The target was dynein heavy chain-like protein MAL7P1.162 isoform X1 from Ostreidae, or possibly one domain of it.

Target sequence: MMPVLTNEDLDSMKGDIKELKALAAPPQAVKNTMEAVALLLGYSPSQAKNWSFLRQLCNRGSFLNKMQEVQCEEIKMASAKRARSLISPYNQDKIESISKATVQMYNWAEGTLAEVDNYLDARKELLKGSSNKSALKYST

Starting minibinder sequence: MRRRFSAAELDRILKRFWRYYRRRRRAEGDPAGVRAVRRELERQFSADELDQIRDMERIAEAMQ

Predicted complex (target, then binder):
């Protein structure tokens, strides 16, 4: 369920990055999406809100590799919650109509949050029990 | 006194078993993969320990 970024995806995302970093005053949808990406990568809330920082982040040679390597189980719950609230007003079509260069970043953020949800669901299923002690609480 | 897991211990345990689960199956919740992980949990922890882990996870989930 983890998003898979192919080499072809990485090449097209380099082009997206060139467009994104040229925006001195991005539309809110673009800023929200990139804030969510930064939070999911583990950057602080203050860093993620700073568009100048986000532009510099996009220039780092390790940026796309960090996106490929993210482990959903290591994402802080507060970061995932904030990231979800930032992008929940949008969908892929809305993002595309505002900024085609943001679509792959948006899809990655949505896919990563879906993976977090799958991790949390799996935790519940793994702990759900053959423990009949909980199911046989006749004395309660 | 029953064994008590810290929040850090619980986090490590659940992440280890998530990685084991992920290796054993696809995203759709394969019953065989879930059963394999449950057998491993039951091999490593007593019933009382598993009940404690489940209780701690329910409390942690409710606080989120």
């Amino acid at each position: 369920m983890m998003p898979v970024l192919t080499n072809e995806d990485l090449d097209s995302m380099k082009g997206d990055i060139k467009e994104l970093k040229a925006l001195a005053a991005p539309p809110q949808a673009v800023k929200n999406t990139m804030e969510a990406v930064a939070l999911l990568l583990g950057y602080s809330p203050s860093q993620a809100k700073n568009w100048s920082f986000l532009r510099q982040l996009c220039n780092r040679g390790s940026f796309l590799n960090k996106m490929q390597e993210v482990q959903c189980e290591e994402i802080k719950m507060a970061s995932a919650k904030r990231a979800r609230s930032l992008i929940s007003p949008y969908n892929q079509d809305k993002i595309e109509s505002i900024s085609k260069a943001t679509v792959q970043m948006y899809n990655w953020a949505e896919g990563t949050l879906a993976e977090v949800d799958n991790y949390l669901d799996a935790r519940k299923e793994l702990l759900k029990g053959s423990s009949n002690k909980s199911a046989l609480k006749y004395s309660t | 006194m029953r064994r008590r897991f810290s929040a850090a211990e619980l986090d490590r345990i659940l992440k280890r078993f998530w990685r084991y689960y992920r290796r054993r199956r696809r995203a759709e919740g394969d019953p065989a993969g879930v059963r394999a992980v449950r057998r491993e949990l039951e091999r490593q922890f007593s019933a009382d320990e598993l009940d404690q882990i489940r209780d701690m996870e329910r409390i942690a989930e409710a606080m989120q």

Every structure and outcome described here was computed, and none reflects a measured affinity.

The first step replaced R with K at position 25, in binder helix 1, and was predicted to be inconsequential for binding. The starting design, which served as the incumbent, could not be placed reliably on the target, and K25 made no lasting contact in the variant. The replacement kept a long, positively charged side chain, so the chemistry changed little.

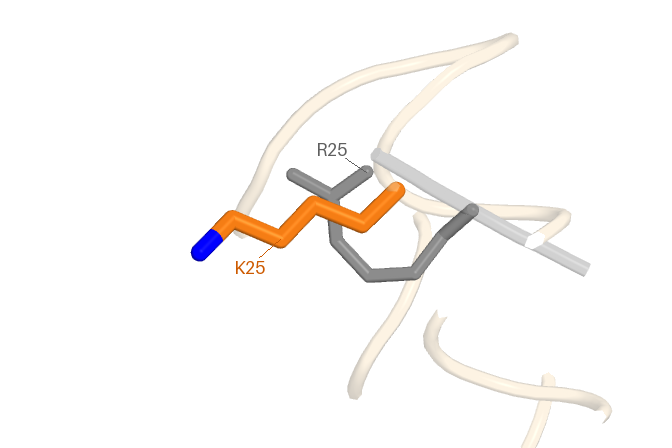
R to K at position 25, with no target residue near enough to draw; close-ups show the old side chain in gray, the new one in orange and target residues in blue. Each close-up shows one of several predicted models, with close polar atoms joined by dashes; the discussion ignores those that don't recur across predictions.

Step 2 evaluated R to I at position 38, in binder helix 2, and the variant was expected to bind about as strongly as the incumbent. I38 rested against target E125 and L126. A branched hydrocarbon is a reasonable partner for leucine, but this contact brought no clear advantage, and the replacement was not kept.

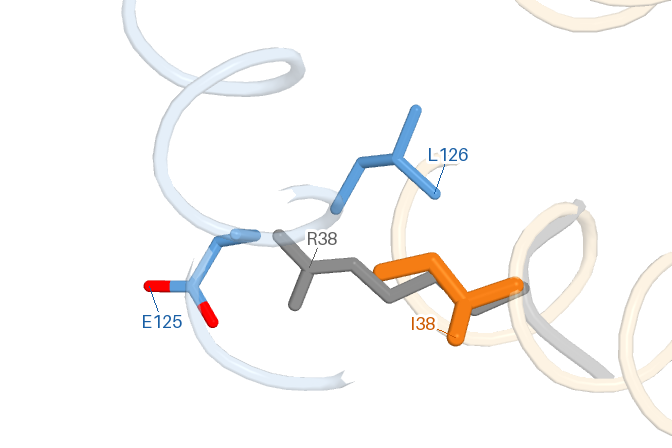
R to I at position 38 beside target E125 and L126, with the old binder laid onto the new pose.

In step 3, F to V at position 17 was predicted to be worse than the incumbent. Neither design docked convincingly, so contacts could not explain the loss. Shrinking a large aromatic side chain in helix 1 may have removed packing that supported the binder's own fold.

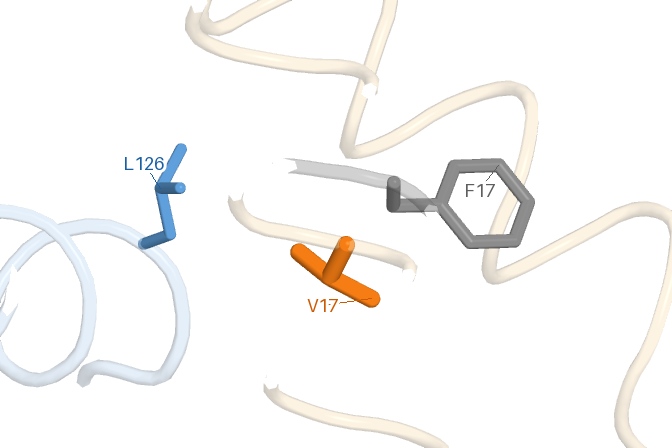
F to V at position 17, shown with target L126.

Step 4 paired E to N at position 57 with E to Q at position 61, and the computed outcome was a loss. Both replacements turned acids in binder helix 3 into neutral amides, and N is also shorter and less suited to a helix than E. The binder's placement remained uncertain, and neither replacement could be blamed individually.

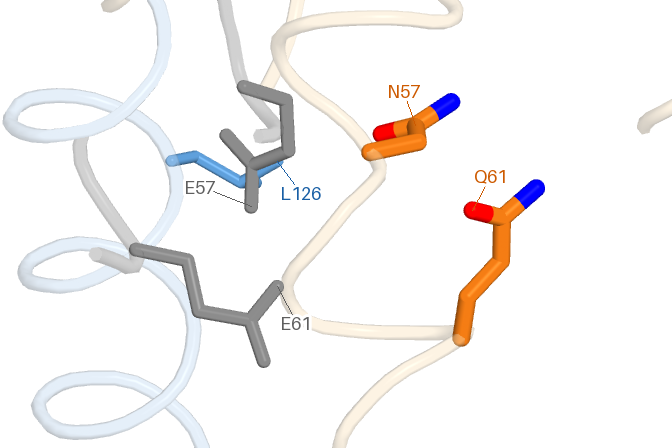
E to N at position 57 and E to Q at position 61, with target L126 and the old binder laid onto the new pose.

Step 5 combined R to V at position 19 with R to H at position 38, which proved harmful to modelled binding. Helices 1 and 2 each gave up a long, positive side chain for a shorter, largely uncharged one. That could have cost attraction to acidic target residues, but there was no dependable arrangement of the chains in which to check the idea.

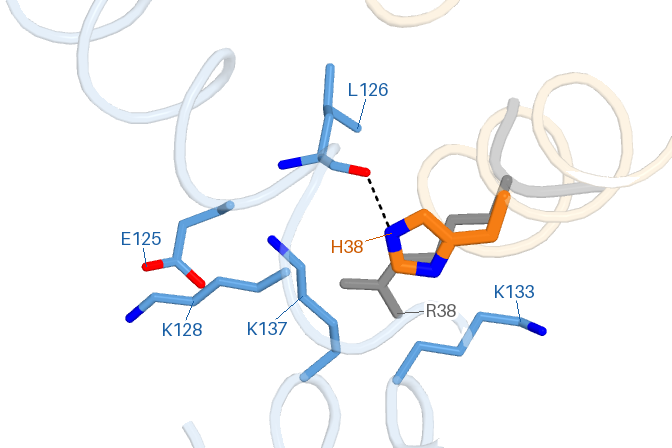
R to H at position 38, with target E125, L126, K128, K133 and K137.

Step 6 evaluated K to Y at position 15, giving a binder predicted to bind more weakly than the incumbent. A flexible, positive side chain in helix 1 became a bulky, neutral ring. With no trustworthy contacts for either residue, the lost charge and the added bulk were both possible causes.

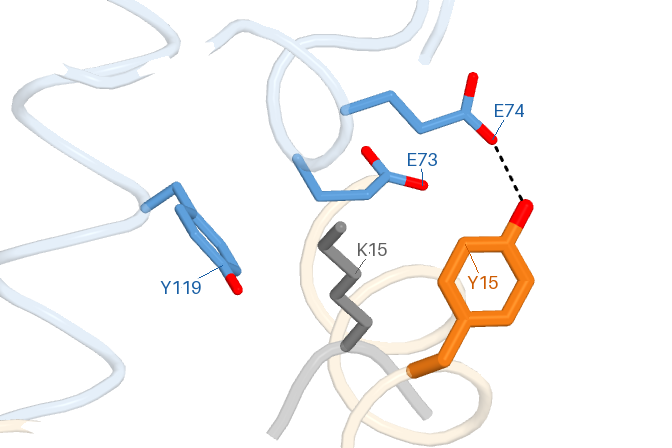
K to Y at position 15, with target E73, E74 and Y119.

In step 7, A to L at position 27 came out roughly equivalent to the incumbent in the prediction. Both residues sit comfortably in a helix, and the extra hydrophobic surface on helix 1 did not settle the binder onto the target. A27 was retained.

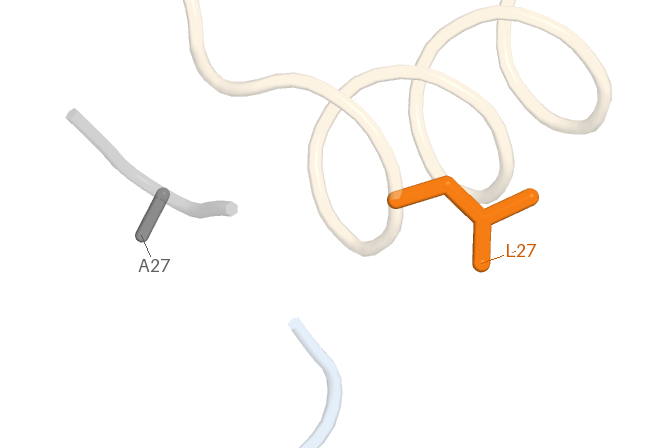
A to L at position 27, with the old binder laid onto the new pose and no target residue near enough to draw.

Step 8 made two replacements, R to W at position 38 and E to F at position 57, and the predicted result for target engagement was a loss. Large aromatic rings took the place of charged groups in helices 2 and 3. Such rings can bury a great deal of surface when a matching hollow is available, but no well-defined complex emerged here, and their separate effects remained unknown.

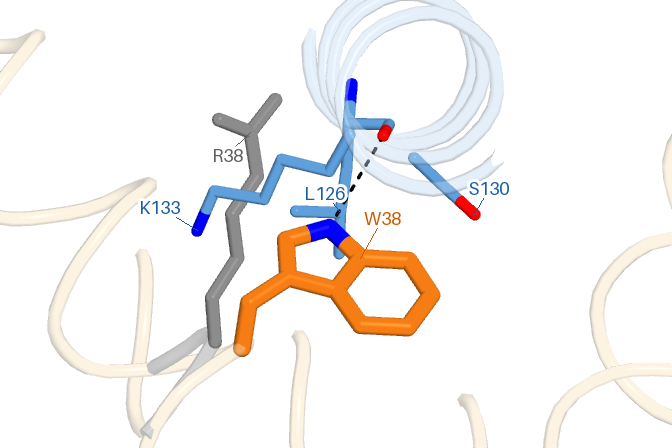
R to W at position 38, with target L126, S130 and K133 and the old binder laid onto the new pose.

Step 9 introduced R to Q at position 54 together with E to Q at position 57, a combination computed to be harmful for binding. It removed a positive and a negative charge about one turn apart in helix 3, where they might have stabilized each other. The docking was again too uncertain to interpret. Every variant that altered E57 had now fared worse, although each had carried a second replacement.

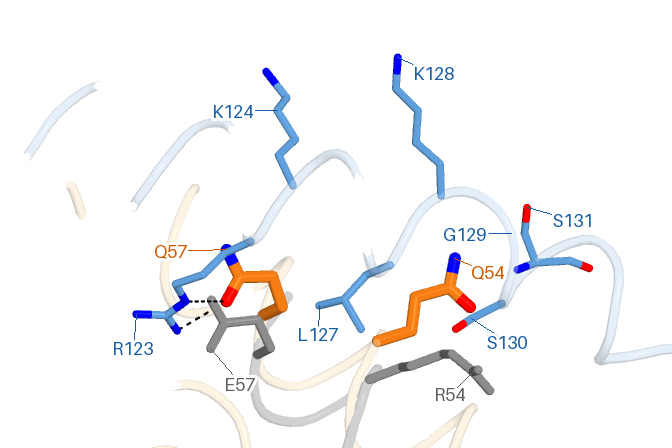
R to Q at position 54 and E to Q at position 57, with target R123, K124, L127 and the stretch from K128 to S131.

Step 10 evaluated R to M at position 58, and this binder was expected to match the incumbent. Methionine kept a long, flexible side chain in helix 3 while dropping the charge. It produced no credible binding arrangement, and the replacement was set aside.

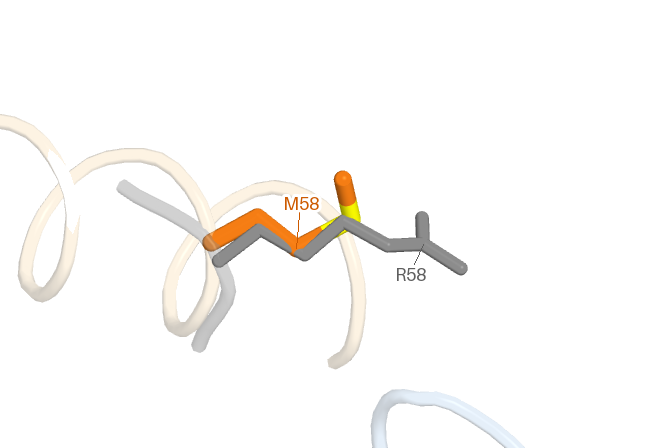
R to M at position 58, with the old binder laid onto the new pose and no target residue near enough to draw.

In step 11, A to K at position 27 and R to A at position 54 were together predicted to be about equivalent to the incumbent. Helix 1 gained a positive charge and helix 3 lost one, leaving the net charge unchanged. The binder still had no settled position, so small individual effects could not be distinguished from opposing ones. Neither replacement was kept.

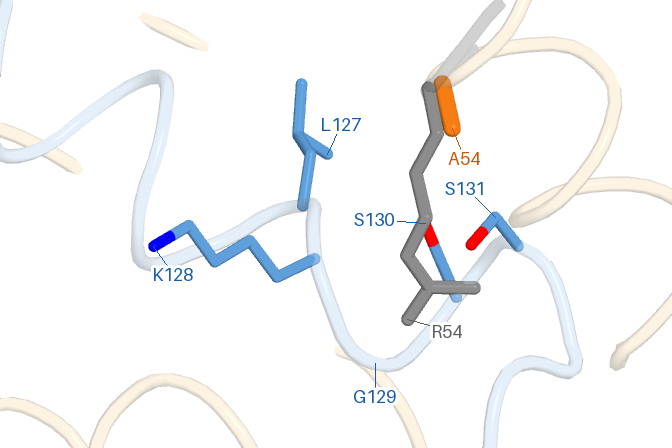
R to A at position 54, with target L127 and the stretch from K128 to S131.

Step 12 joined E to R at position 42 with R to L at position 54, and the modelled outcome was a loss. The first reversed a charge in helix 2, and the second put a hydrophobic side chain on helix 3. There were no reliable contacts to account for the result, and the starting design remained the incumbent.

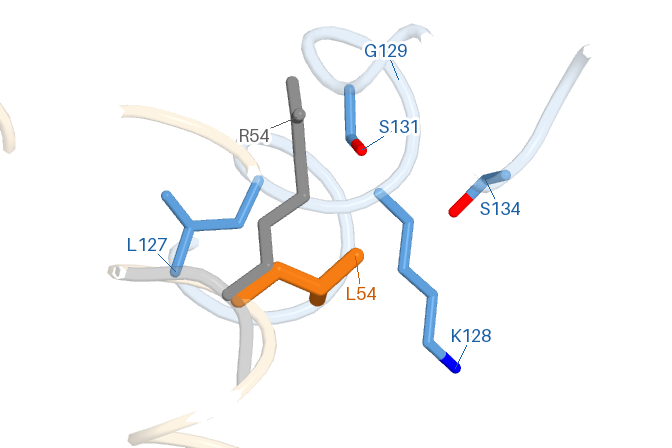
R to L at position 54, with target L127, K128, G129, S131 and S134.

Step 13 combined L to M at position 14 with E to R at position 42, and the pair was predicted to be highly beneficial for binding. Where the incumbent had lacked a reliable placement, this variant had a defined interface. M14, in binder helix 1, lay against R123 and L127 on a target helix, while R42, in binder helix 2, only grazed target G129 and S130.

Methionine is unbranched and flexible, which may have let it fit against both the leucine and the hydrocarbon stem of the arginine. However, neither replacement was tested alone, and the loss in step 12 did not isolate R42 either. The credit therefore belonged to the pair, and both were carried into the new incumbent.

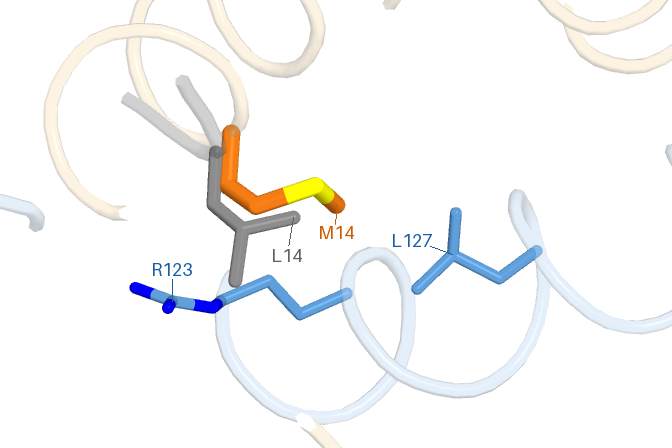
L to M at position 14, with target R123 and L127.

Step 14 evaluated R to E at position 54, and the variant was expected to bind about as strongly as the new incumbent. R54, in helix 3, had hydrogen-bonded to target S130 and to the backbone of target L127, and had rested on target S131. It had also sat close to the like charge of target K133. E54 instead leaned on L127 and hydrogen-bonded to target S131 and S134.

Elsewhere, binder R38 shifted from target G129 to K128, gaining a hydrogen bond to its backbone, and binder L50 picked up target S131. Relief of the charge repulsion and the new bonds apparently just balanced what was given up, as might happen beside a serine-rich loop offering alternative partners. R54 stayed.

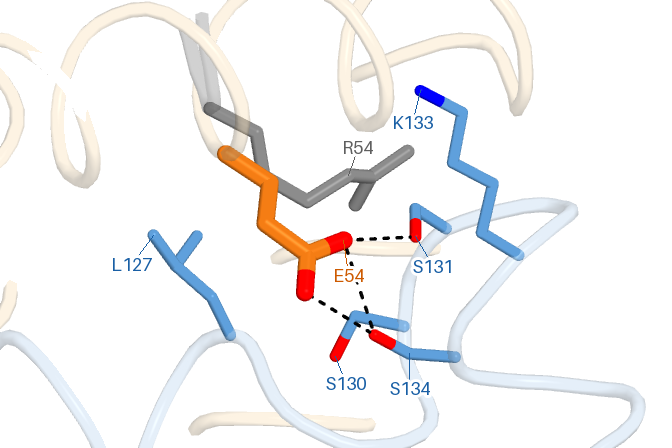
R to E at position 54, with target L127, S130, S131, K133 and S134.

In step 15, E to Q at position 61 was predicted to be better than the incumbent. E61, in helix 3, had lain against target K124 and formed a salt bridge with it. Q61 kept the packing, gave up the salt bridge and hydrogen-bonded to the backbone of target L120. Binder R38 again moved from target G129 to K128, with a backbone hydrogen bond, and binder L50 lost touch with target S130.

An amide can donate a hydrogen bond to a backbone carbonyl, which a charged carboxylate cannot, and it is less costly to shield from water. Those properties plausibly outweighed the salt bridge. The same replacement had been part of the loss in step 4, but with N57 beside it and in a binder that did not dock reliably. Q61 was carried forward.

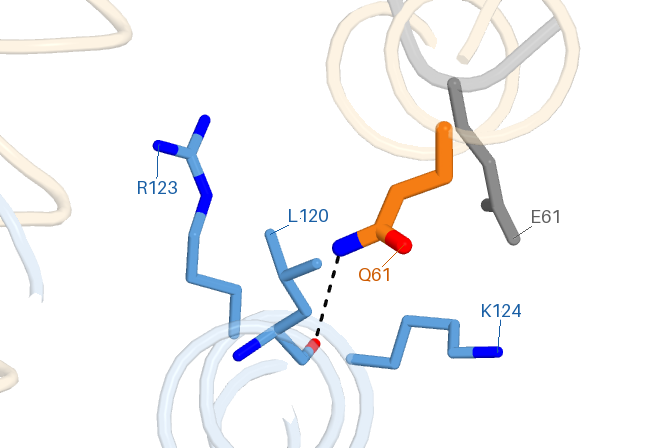
E to Q at position 61, with target L120, R123 and K124.

Step 16 changed I to L at position 53, and the computed outcome for target engagement was an improvement. Both side chains packed from helix 3 against target L127, so the direct partner did not explain the gain. The differences arose in helix 2, where binder R38 and L41 came to rest on target L126, while binder V34 left L126 and R38 no longer lay against target K128.

Leucine branches farther from the backbone than isoleucine and generally favors helices more. It may have adjusted how the binder's helices sat around the two target leucines. L53 became part of the incumbent.

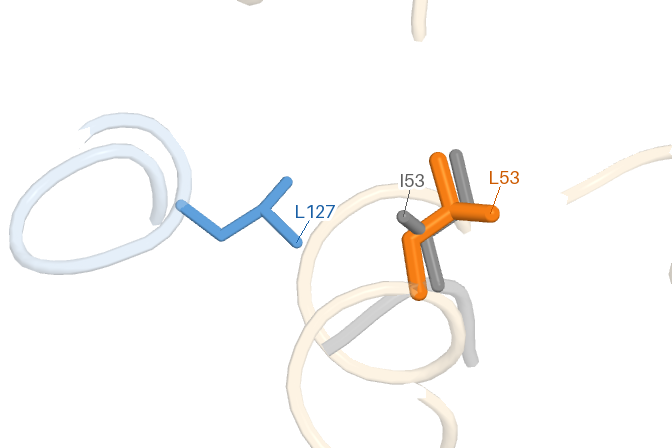
I to L at position 53, with target L127.

Step 17 returned to R to I at position 38, which was now predicted to be harmful for binding. R38 had formed a salt bridge with target E125, hydrogen-bonded to that residue's backbone and lain across target L126. I38 could make neither polar interaction and sat against target G129 and S130 instead. Binder L41 gained contact with S130, and binder R42 hydrogen-bonded to the backbones of G129 and S130, but binder Y21 lost its hold on target A122 and L126.

The binder seemed to have traded contact with the target helix for less useful contact with the adjoining loop. The same replacement may have been neutral in step 2 because the starting design had no established interface to lose. R38 was retained.

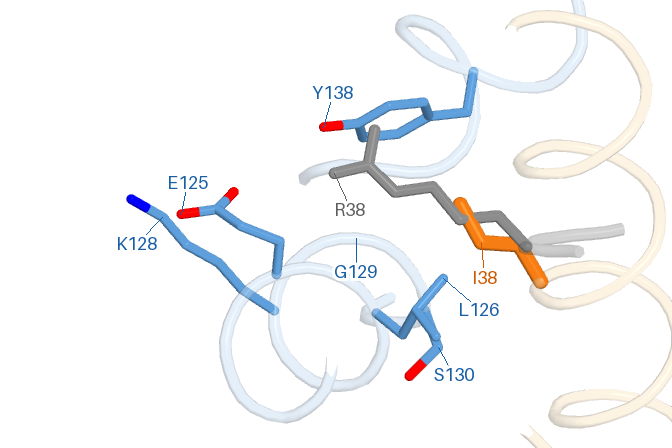
R to I at position 38, with target E125, L126, K128, G129, S130 and Y138.

The best design overall was the incumbent from step 16. It carried L to M at position 14, E to R at position 42, I to L at position 53 and E to Q at position 61. It was predicted to bind far better than the starting design, through a confidently modelled interface.

Final minibinder sequence: MRRRFSAAELDRIMKRFWRYYRRRRRAEGDPAGVRAVRRELRRQFSADELDQLRDMERIAQAMQ

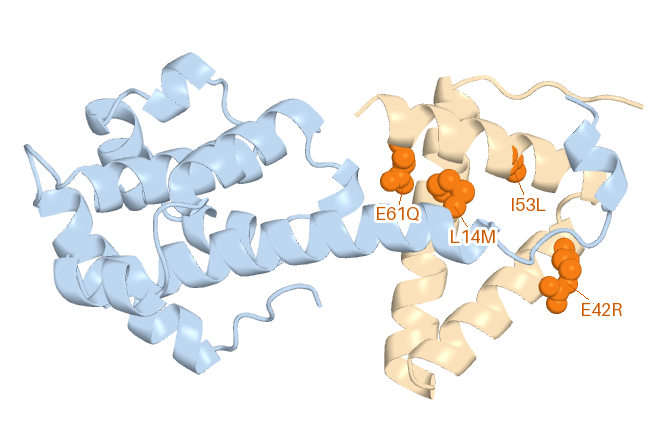
The whole final complex, with the target in pale blue, the binder in pale orange and the side chains that differ from the start as orange spheres.

Taken together, the predictions favored a binder that covered the target helix running from E115 to L127 with hydrophobic side chains. Binder M14 and L53 met target L127, while binder Y21, V37 and L41 gathered on target L126. The large ring of binder W18 lay among target C72, E73, E115, N118, Y119 and A122 and hydrogen-bonded to E73. Several of these binder positions were never varied, so their importance was inferred from the model alone.

Around that center, the models favored complementary charges. Binder K15, R19 and R22 paired with the acidic patch at target E73 and E74, R25 with target E115, and R38 with target E125. Binder D11 and E57 paired with target R123, and binder D48 with target K133. Position 61 did better with a neutral amide able to reach the backbone of target L120, while position 54 accepted either charge.

The predictions argued against shrinking F17, putting an aromatic ring in place of K15, or exchanging R38 for a short hydrophobic side chain once the interface had formed. They also suggested caution about removing the acid at position 57, although that was only tried in combinations. Above all, they favored keeping a close fit around target L126 and L127 over adding hydrogen bonds to the neighboring loop.